Fitting a nanobody to a DUF1330 domain-containing protein

This site on a DUF1330 domain-containing protein from Pseudomonadota poses a mixed chemical problem. A loop of proline, tryptophan and phenylalanine lies beside helices bearing charged side chains, so a binder has to cover greasy surface without stranding polar groups.

The target sequence: MSAYVIGHVTVRDQEAWAAYRARVPDTLAPWFGELLFRGHLAEVLAGDHPHRAVVALKFPTAREARGWHDSAAYQALLPLRDRAADVTLLRFDGDESSGAD

The starting nanobody: QVQLVETGGGSVQAGDSLTLSCAASERFSNINYMGWYRQVPGKEREPVAALLLADGFTNYADSVEGRFTISRDNAKNTMYLRMSSLKPEDTAVYYCAASLVGSPRPGEWYWGQGTQVTVSS

Here is the predicted structure of the unmutated complex.
Amino acid sequence: MSAYVIGHVTVRDQEAWAAYRARVPDTLAPWFGELLFRGHLAEVLAGDHPHRAVVALKFPTAREARGWHDSAAYQALLPLRDRAADVTLLRFDGDESSGAD
Amino acid sequence: QVQLVETGGGSVQAGDSLTLSCAASERFSNINYMGWYRQVPGKEREPVAALLLADGFTNYADSVEGRFTISRDNAKNTMYLRMSSLKPEDTAVYYCAASLVGSPRPGEWYWGQGTQVTVSS
């Protein structure tokens, strides 16, 4: 069952954010993570949302998503990430059909 | 630029073992990541196994965990995939992939030409 990591981001330091973004891809590969998309908030269609940017990652399973987040390589980037931006990072499990064997 | 050459594919029976090799044209000290992927015609390429060369970390897809083992020979710049207890669903073209130390762009990897593995029931 696929897992997704969604980051809602408000950038505070563009240079630090660029440096962080450049390092993240190498942390993903051992965990089979892939970038699905990045974007900027164009319009709030319903509800309230405090962030203006989004990143979406996909992992084959929740185990790999959690392993990535807890990995030494990714955790080493947290001081840079925290200086660069306010981030809410959420993991979602995919809604896959039962018996997808 | 890194050139990758897979060898060791072939046709085997269910339950057999097979070892794939991936020879790299670059020293392993210059390689950050190597991995095995497989592709069945008409489907997307899927990850099988990962090796992070700096610290020896390995990861396996759930479908092969406990049956496949990744290893390496640093002197030969070669990564291996030992596949045991093979099943018909392991039939695919197997590719190796690598990224270099200091390559920051996502998806800028080097790929081999692939080697066919066929498992008969």

Numbering runs sequentially along each chain, with no antibody scheme. Every structure and outcome here is a model's prediction, not a laboratory measurement. Each trial alters the best design so far, called the baseline, and all replacements are in the binder.

Trial 1 combines Asn32 to Val, Leu52 to Ile and Asn59 to Gly. Asn32, in CDR1, grazes target Asp26. In CDR2, Leu52 rests on target Pro30, while Asn59 hydrogen-bonds to the target's Pro30 backbone and Arg63 and leans on its Phe32. The replacements are predicted to make binding far worse. No reliable pose emerges, possibly because glycine lacks asparagine's amide, though the blame cannot be apportioned.

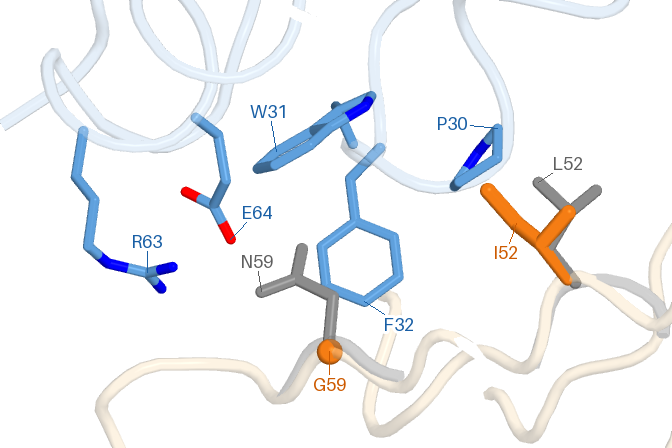
Asn59 to Gly and Leu52 to Ile, old side chains gray and new orange, with target Pro30, Phe32 and Arg63 in blue. Here and below, any dashes link polar atoms that lie close in one sampled model; some don't hold up in repeat predictions, and the text doesn't count them.

Trial 2 takes Asn32 to Ser, Tyr33 to Trp and Asn59 to Ser. Tyr33, in CDR1, covers target Ala29 and Pro30. The model suggests that this set greatly hinders recognition. The binder's placement becomes uncertain; a bulkier ring or shorter polar side chains could be responsible.

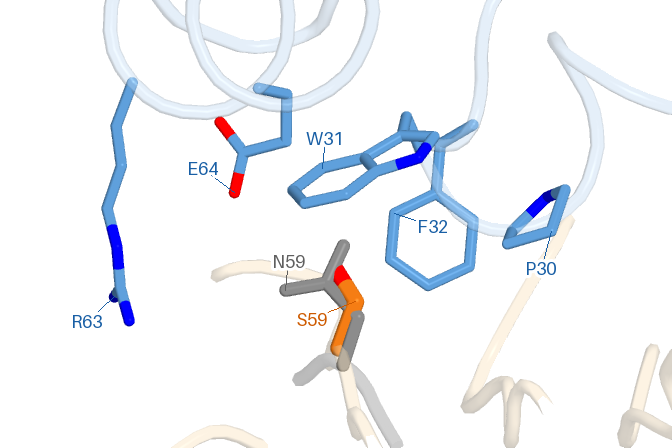
Asn59 to Ser beside target Pro30, Phe32 and Arg63.

Trial 3 changes Asn32 to Trp, Leu52 to Tyr and Phe57 to Trp. Phe57, in CDR2, lies against target Pro30 and Trp31. Predicted affinity stands far below the baseline's. There is no convincing complex, and since every side chain grows, crowding is plausible.

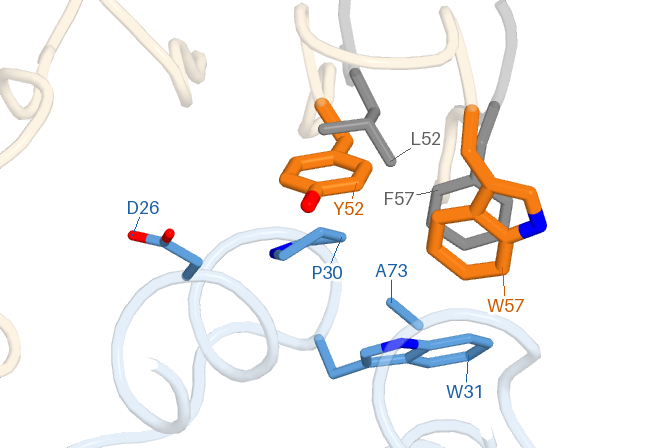
Phe57 to Trp and Leu52 to Tyr near target Pro30 and Trp31.

Trial 4 changes only Tyr33 to Met, over target Ala29 and Pro30. The calculation suggests poorer binding. The model cannot settle on a pose, hinting that a flexible chain substitutes badly for a flat ring against proline.

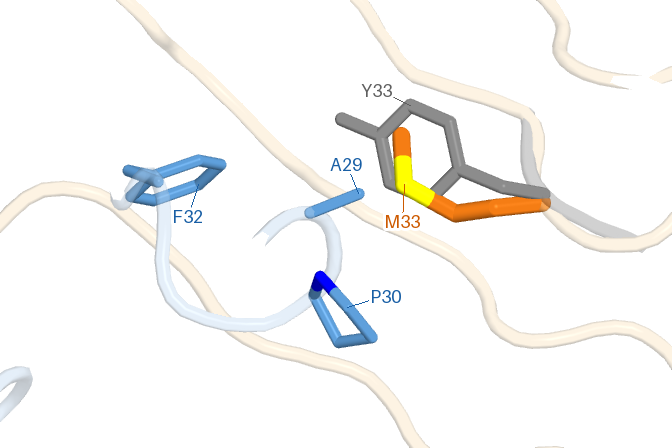
Tyr33 to Met with target Ala29, Pro30 and Phe32.

Trial 5 takes Leu52 to Gln, against target Pro30. The computed verdict is beneficial, and Gln52 enters the baseline. Glutamine only brushes Pro30, and binder Pro106 loses its contact with target Pro25, so the contacts do not explain the gain.

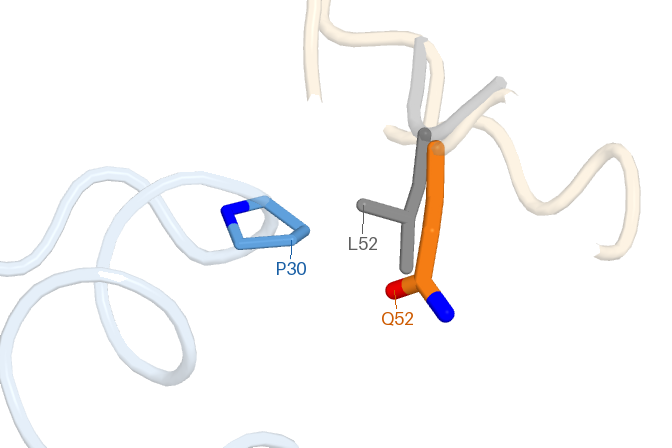
Leu52 to Gln beside target Pro30.

Trial 6 changes Asn59 to Leu. In this baseline, Asn59 hydrogen-bonds to target Glu64 as well as Arg63 and the Pro30 backbone. The variant is expected to bind far less readily. It has no dependable pose. Leucine is similar in size but nonpolar, which implicates the lost hydrogen bonds.

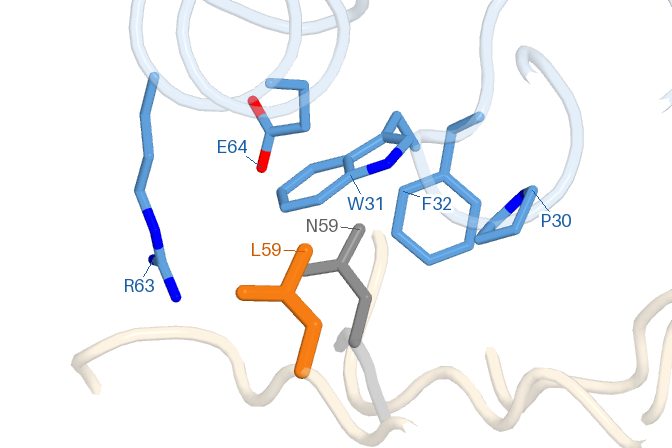
Asn59 to Leu with target Pro30, Arg63 and Glu64.

Trial 7 takes Trp109 to Phe, where CDR3 meets target Ala29. The replacement makes modelled binding better and is carried forward. Phenylalanine still sits on Ala29, and the smaller ring may fit more comfortably against its methyl group.

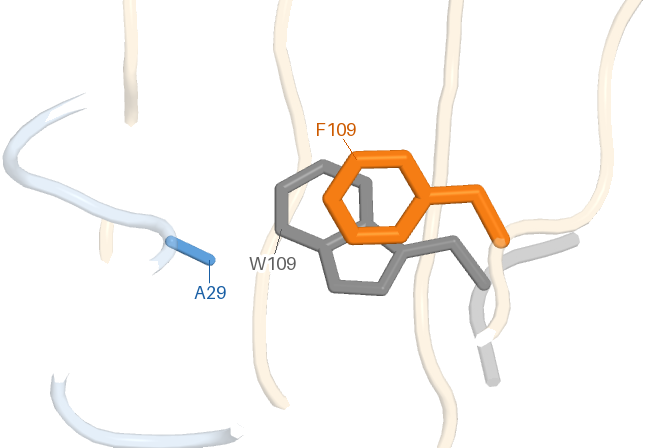
Trp109 to Phe beside target Ala29.

Trial 8 combines Phe57 to Leu, Val101 to Ala and Glu108 to Tyr. Phe57 touches target Pro30 and Trp31, while the two CDR3 residues have no lasting target contact. The model suggests enhanced recognition, and all three join the baseline. Leu57 keeps only the Trp31 contact, and Ala101 and Tyr108 gain none. A better fit at 57 or an indirect effect on CDR3 is possible, but no single replacement can take credit.

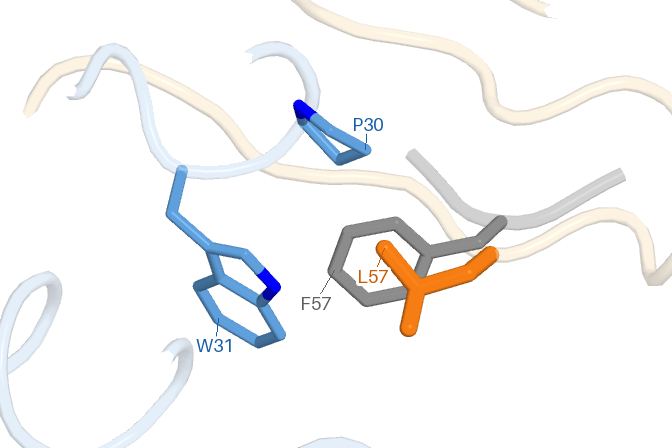
Phe57 to Leu with target Pro30 and Trp31.

Trial 9 changes Asn32 to His, Gln52 to Tyr and Asn59 to Lys. Asn32 still grazes target Asp26, Gln52 now rests on target Pro30, and Asn59 keeps its hydrogen bonds while leaning on target Glu64. Expected affinity falls far below the baseline's. No clear pose results. Lysine's positive charge near target Arg63 is one possible cause.

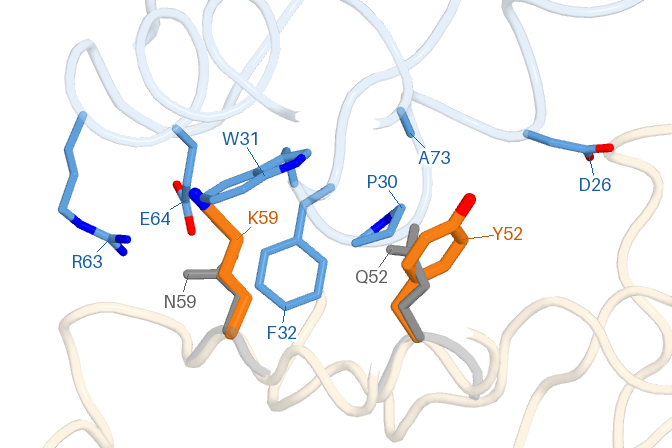
Asn59 to Lys and Gln52 to Tyr near target Pro30, Arg63 and Glu64.

Trial 10 takes Ser99 to Tyr, at a CDR3 position that just reaches target Asp26. The calculation points to much poorer binding. Tyrosine presses against target Pro25 and Asp26, but two baseline contacts vanish: binder Pro106 against target Ala22, and the backbone hydrogen bond from binder Gly107 to Asp26. The large ring probably displaces the loop.

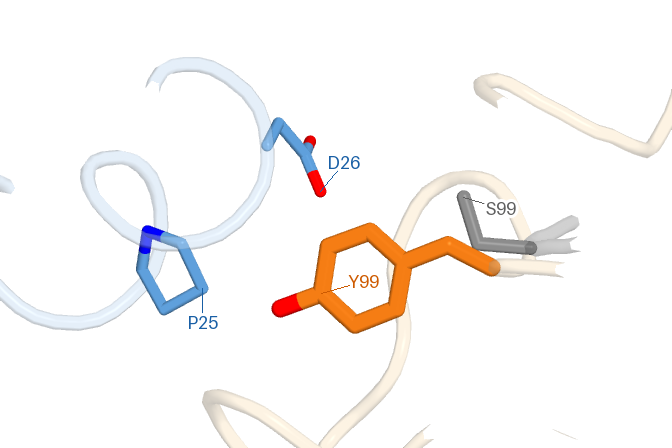
Ser99 to Tyr with target Pro25 and Asp26.

Trial 11 tries Ser99 to Asp, again beside target Asp26. The predicted verdict is strongly detrimental. Aspartate finds no steady partner, and the same Pro106 and Gly107 contacts disappear. Repulsion between carboxylates may do here what bulk seems to do with tyrosine.

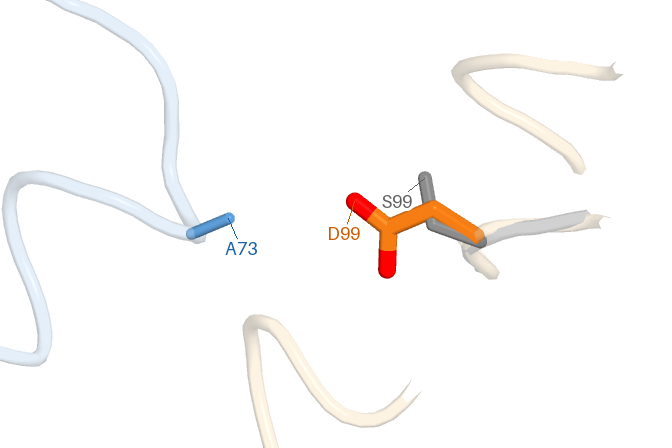
Ser99 to Asp with target Ala73, the old binder overlaid on the new pose.

Trial 12 combines Tyr33 to Trp, Ala50 to Ser and Gly107 to Arg. Tyr33 covers target Ala29 and Pro30, Ala50 in CDR2 nestles against target Pro30 and Phe32, and Gly107 bonds to target Asp26. The nanobody is predicted to bind far less readily. Its position is unresolved. Added bulk, a hydroxyl against greasy surface or lost glycine flexibility could each contribute.

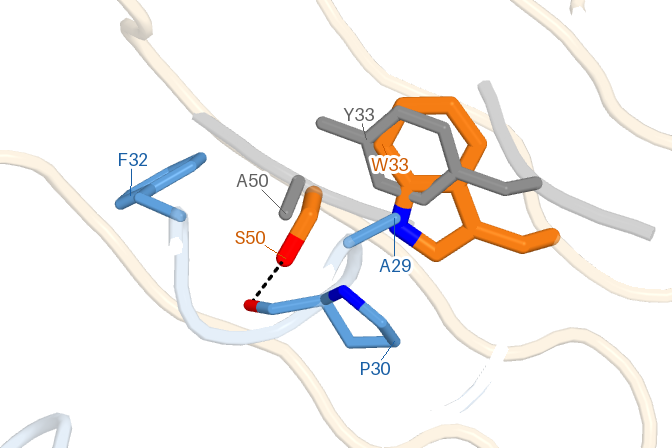
Tyr33 to Trp and Ala50 to Ser near target Ala29, Pro30 and Phe32.

Trial 13 changes Ser99 to Thr, at the edge of target Asp26. This leaves predicted binding about the same, and serine stays. Threonine touches Asp26 just as lightly and is presumably tolerated because it is small and uncharged.

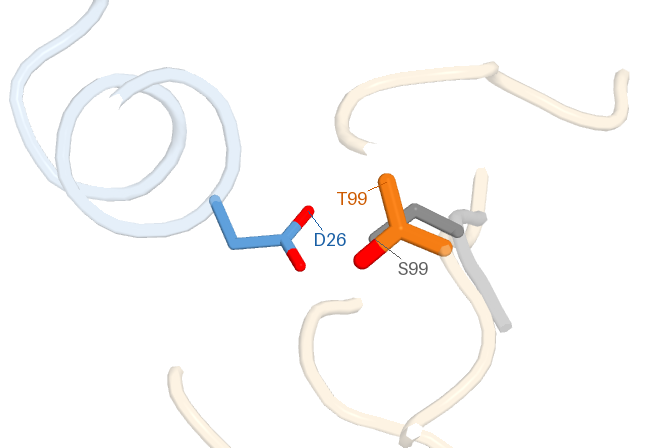
Ser99 to Thr beside target Asp26.

Trial 14 tests Asn59 to Ser alone, replacing the partner of target Pro30, Arg63 and Glu64. The model suggests severely hindered recognition. It offers no trustworthy pose, probably because a short hydroxyl cannot bridge the groups that an amide does.

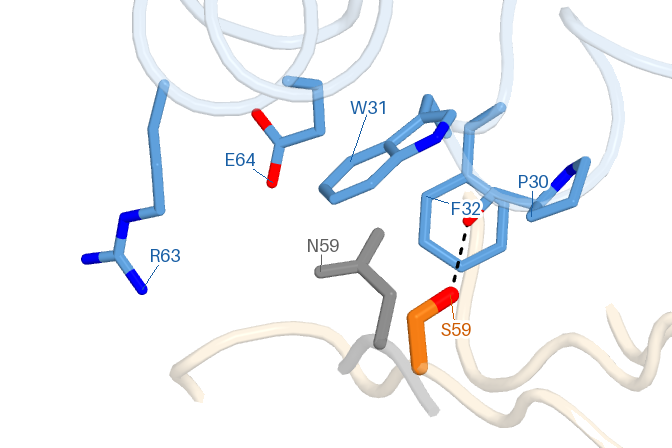
Asn59 to Ser with target Pro30, Arg63 and Glu64.

Trial 15 takes Asn59 to Asp, among the same partners. Computed affinity stands far below the baseline's. The pose is again uncertain. Aspartate keeps asparagine's shape, but its side chain cannot donate a hydrogen bond to the target's Pro30 carbonyl and may repel Glu64.

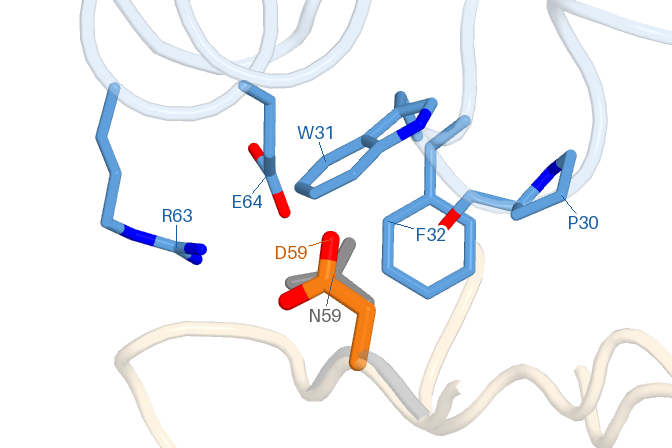
Asn59 to Asp with target Pro30, Arg63 and Glu64.

Trial 16 changes Asn30 to Arg, at a CDR1 position with no regular target contact. The calculation suggests essentially unchanged binding, and asparagine stays. Arginine does not engage the target either, which likely explains the indifference.

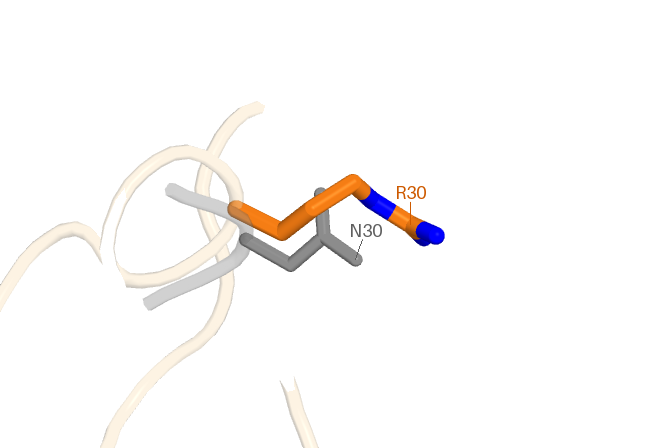
Asn30 to Arg, with no target residue close enough to draw.

Trial 17 combines Tyr33 to Pro, Asn59 to Gly and Gly107 to Ala. Between them, the old residues touch target Asp26, Ala29, Pro30, Arg63 and Glu64. The modelled verdict is heavily detrimental. No credible complex appears, plausibly because the ring and amide go together, though the effects cannot be separated.

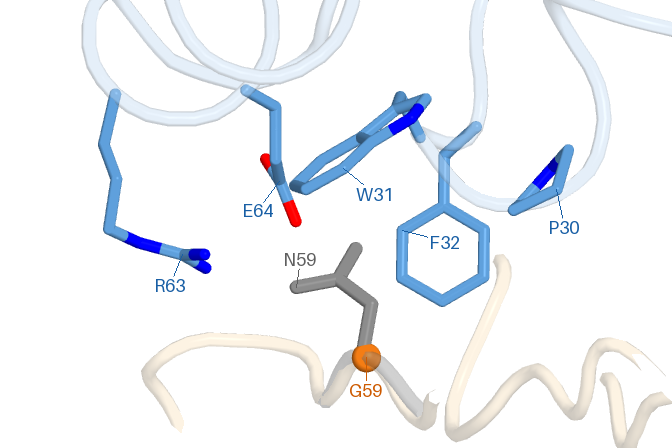
Asn59 to Gly with target Pro30, Arg63 and Glu64.

The best design is the one from trial 8, carrying Leu52 to Gln, Phe57 to Leu, Val101 to Ala, Glu108 to Tyr and Trp109 to Phe. It has a confidently modelled interface and is predicted to bind far better than the starting nanobody.

Its sequence: QVQLVETGGGSVQAGDSLTLSCAASERFSNINYMGWYRQVPGKEREPVAALQLADGLTNYADSVEGRFTISRDNAKNTMYLRMSSLKPEDTAVYYCAASLAGSPRPGYFYWGQGTQVTVSS

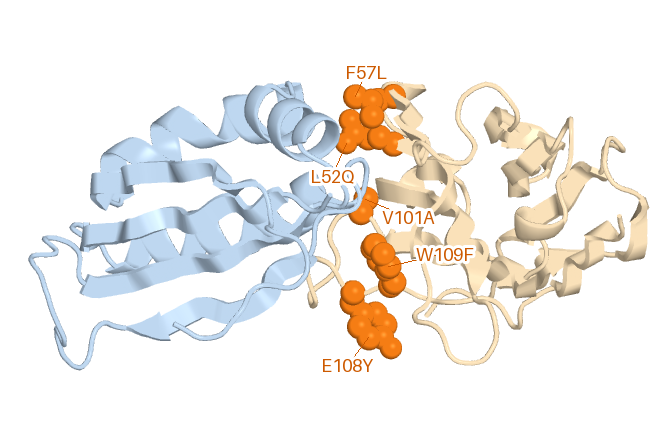
The final complex, target pale blue and binder pale orange, with side chains that differ from the start as orange spheres.

The predictions favor, most clearly, asparagine at binder position 59, whose amide can both donate and accept hydrogen bonds among target Pro30, Arg63 and Glu64. Leucine, serine and aspartate each fare far worse. Nearby, target Arg63 also bonds to the backbone of binder Tyr60 and forms a salt bridge with binder Asp62, both untested.

Around the target's greasy loop, the predictions favor Tyr33 over methionine and Gln52 over leucine, with binder Pro47, Ala50 and Leu57 completing the cover. In CDR3, they prefer phenylalanine to tryptophan at 109 and a small, neutral serine or threonine at 99. A bulky ring or negative charge at 99 is best avoided, so that binder Pro106 and Gly107 can keep their hold on target Ala22 and Asp26.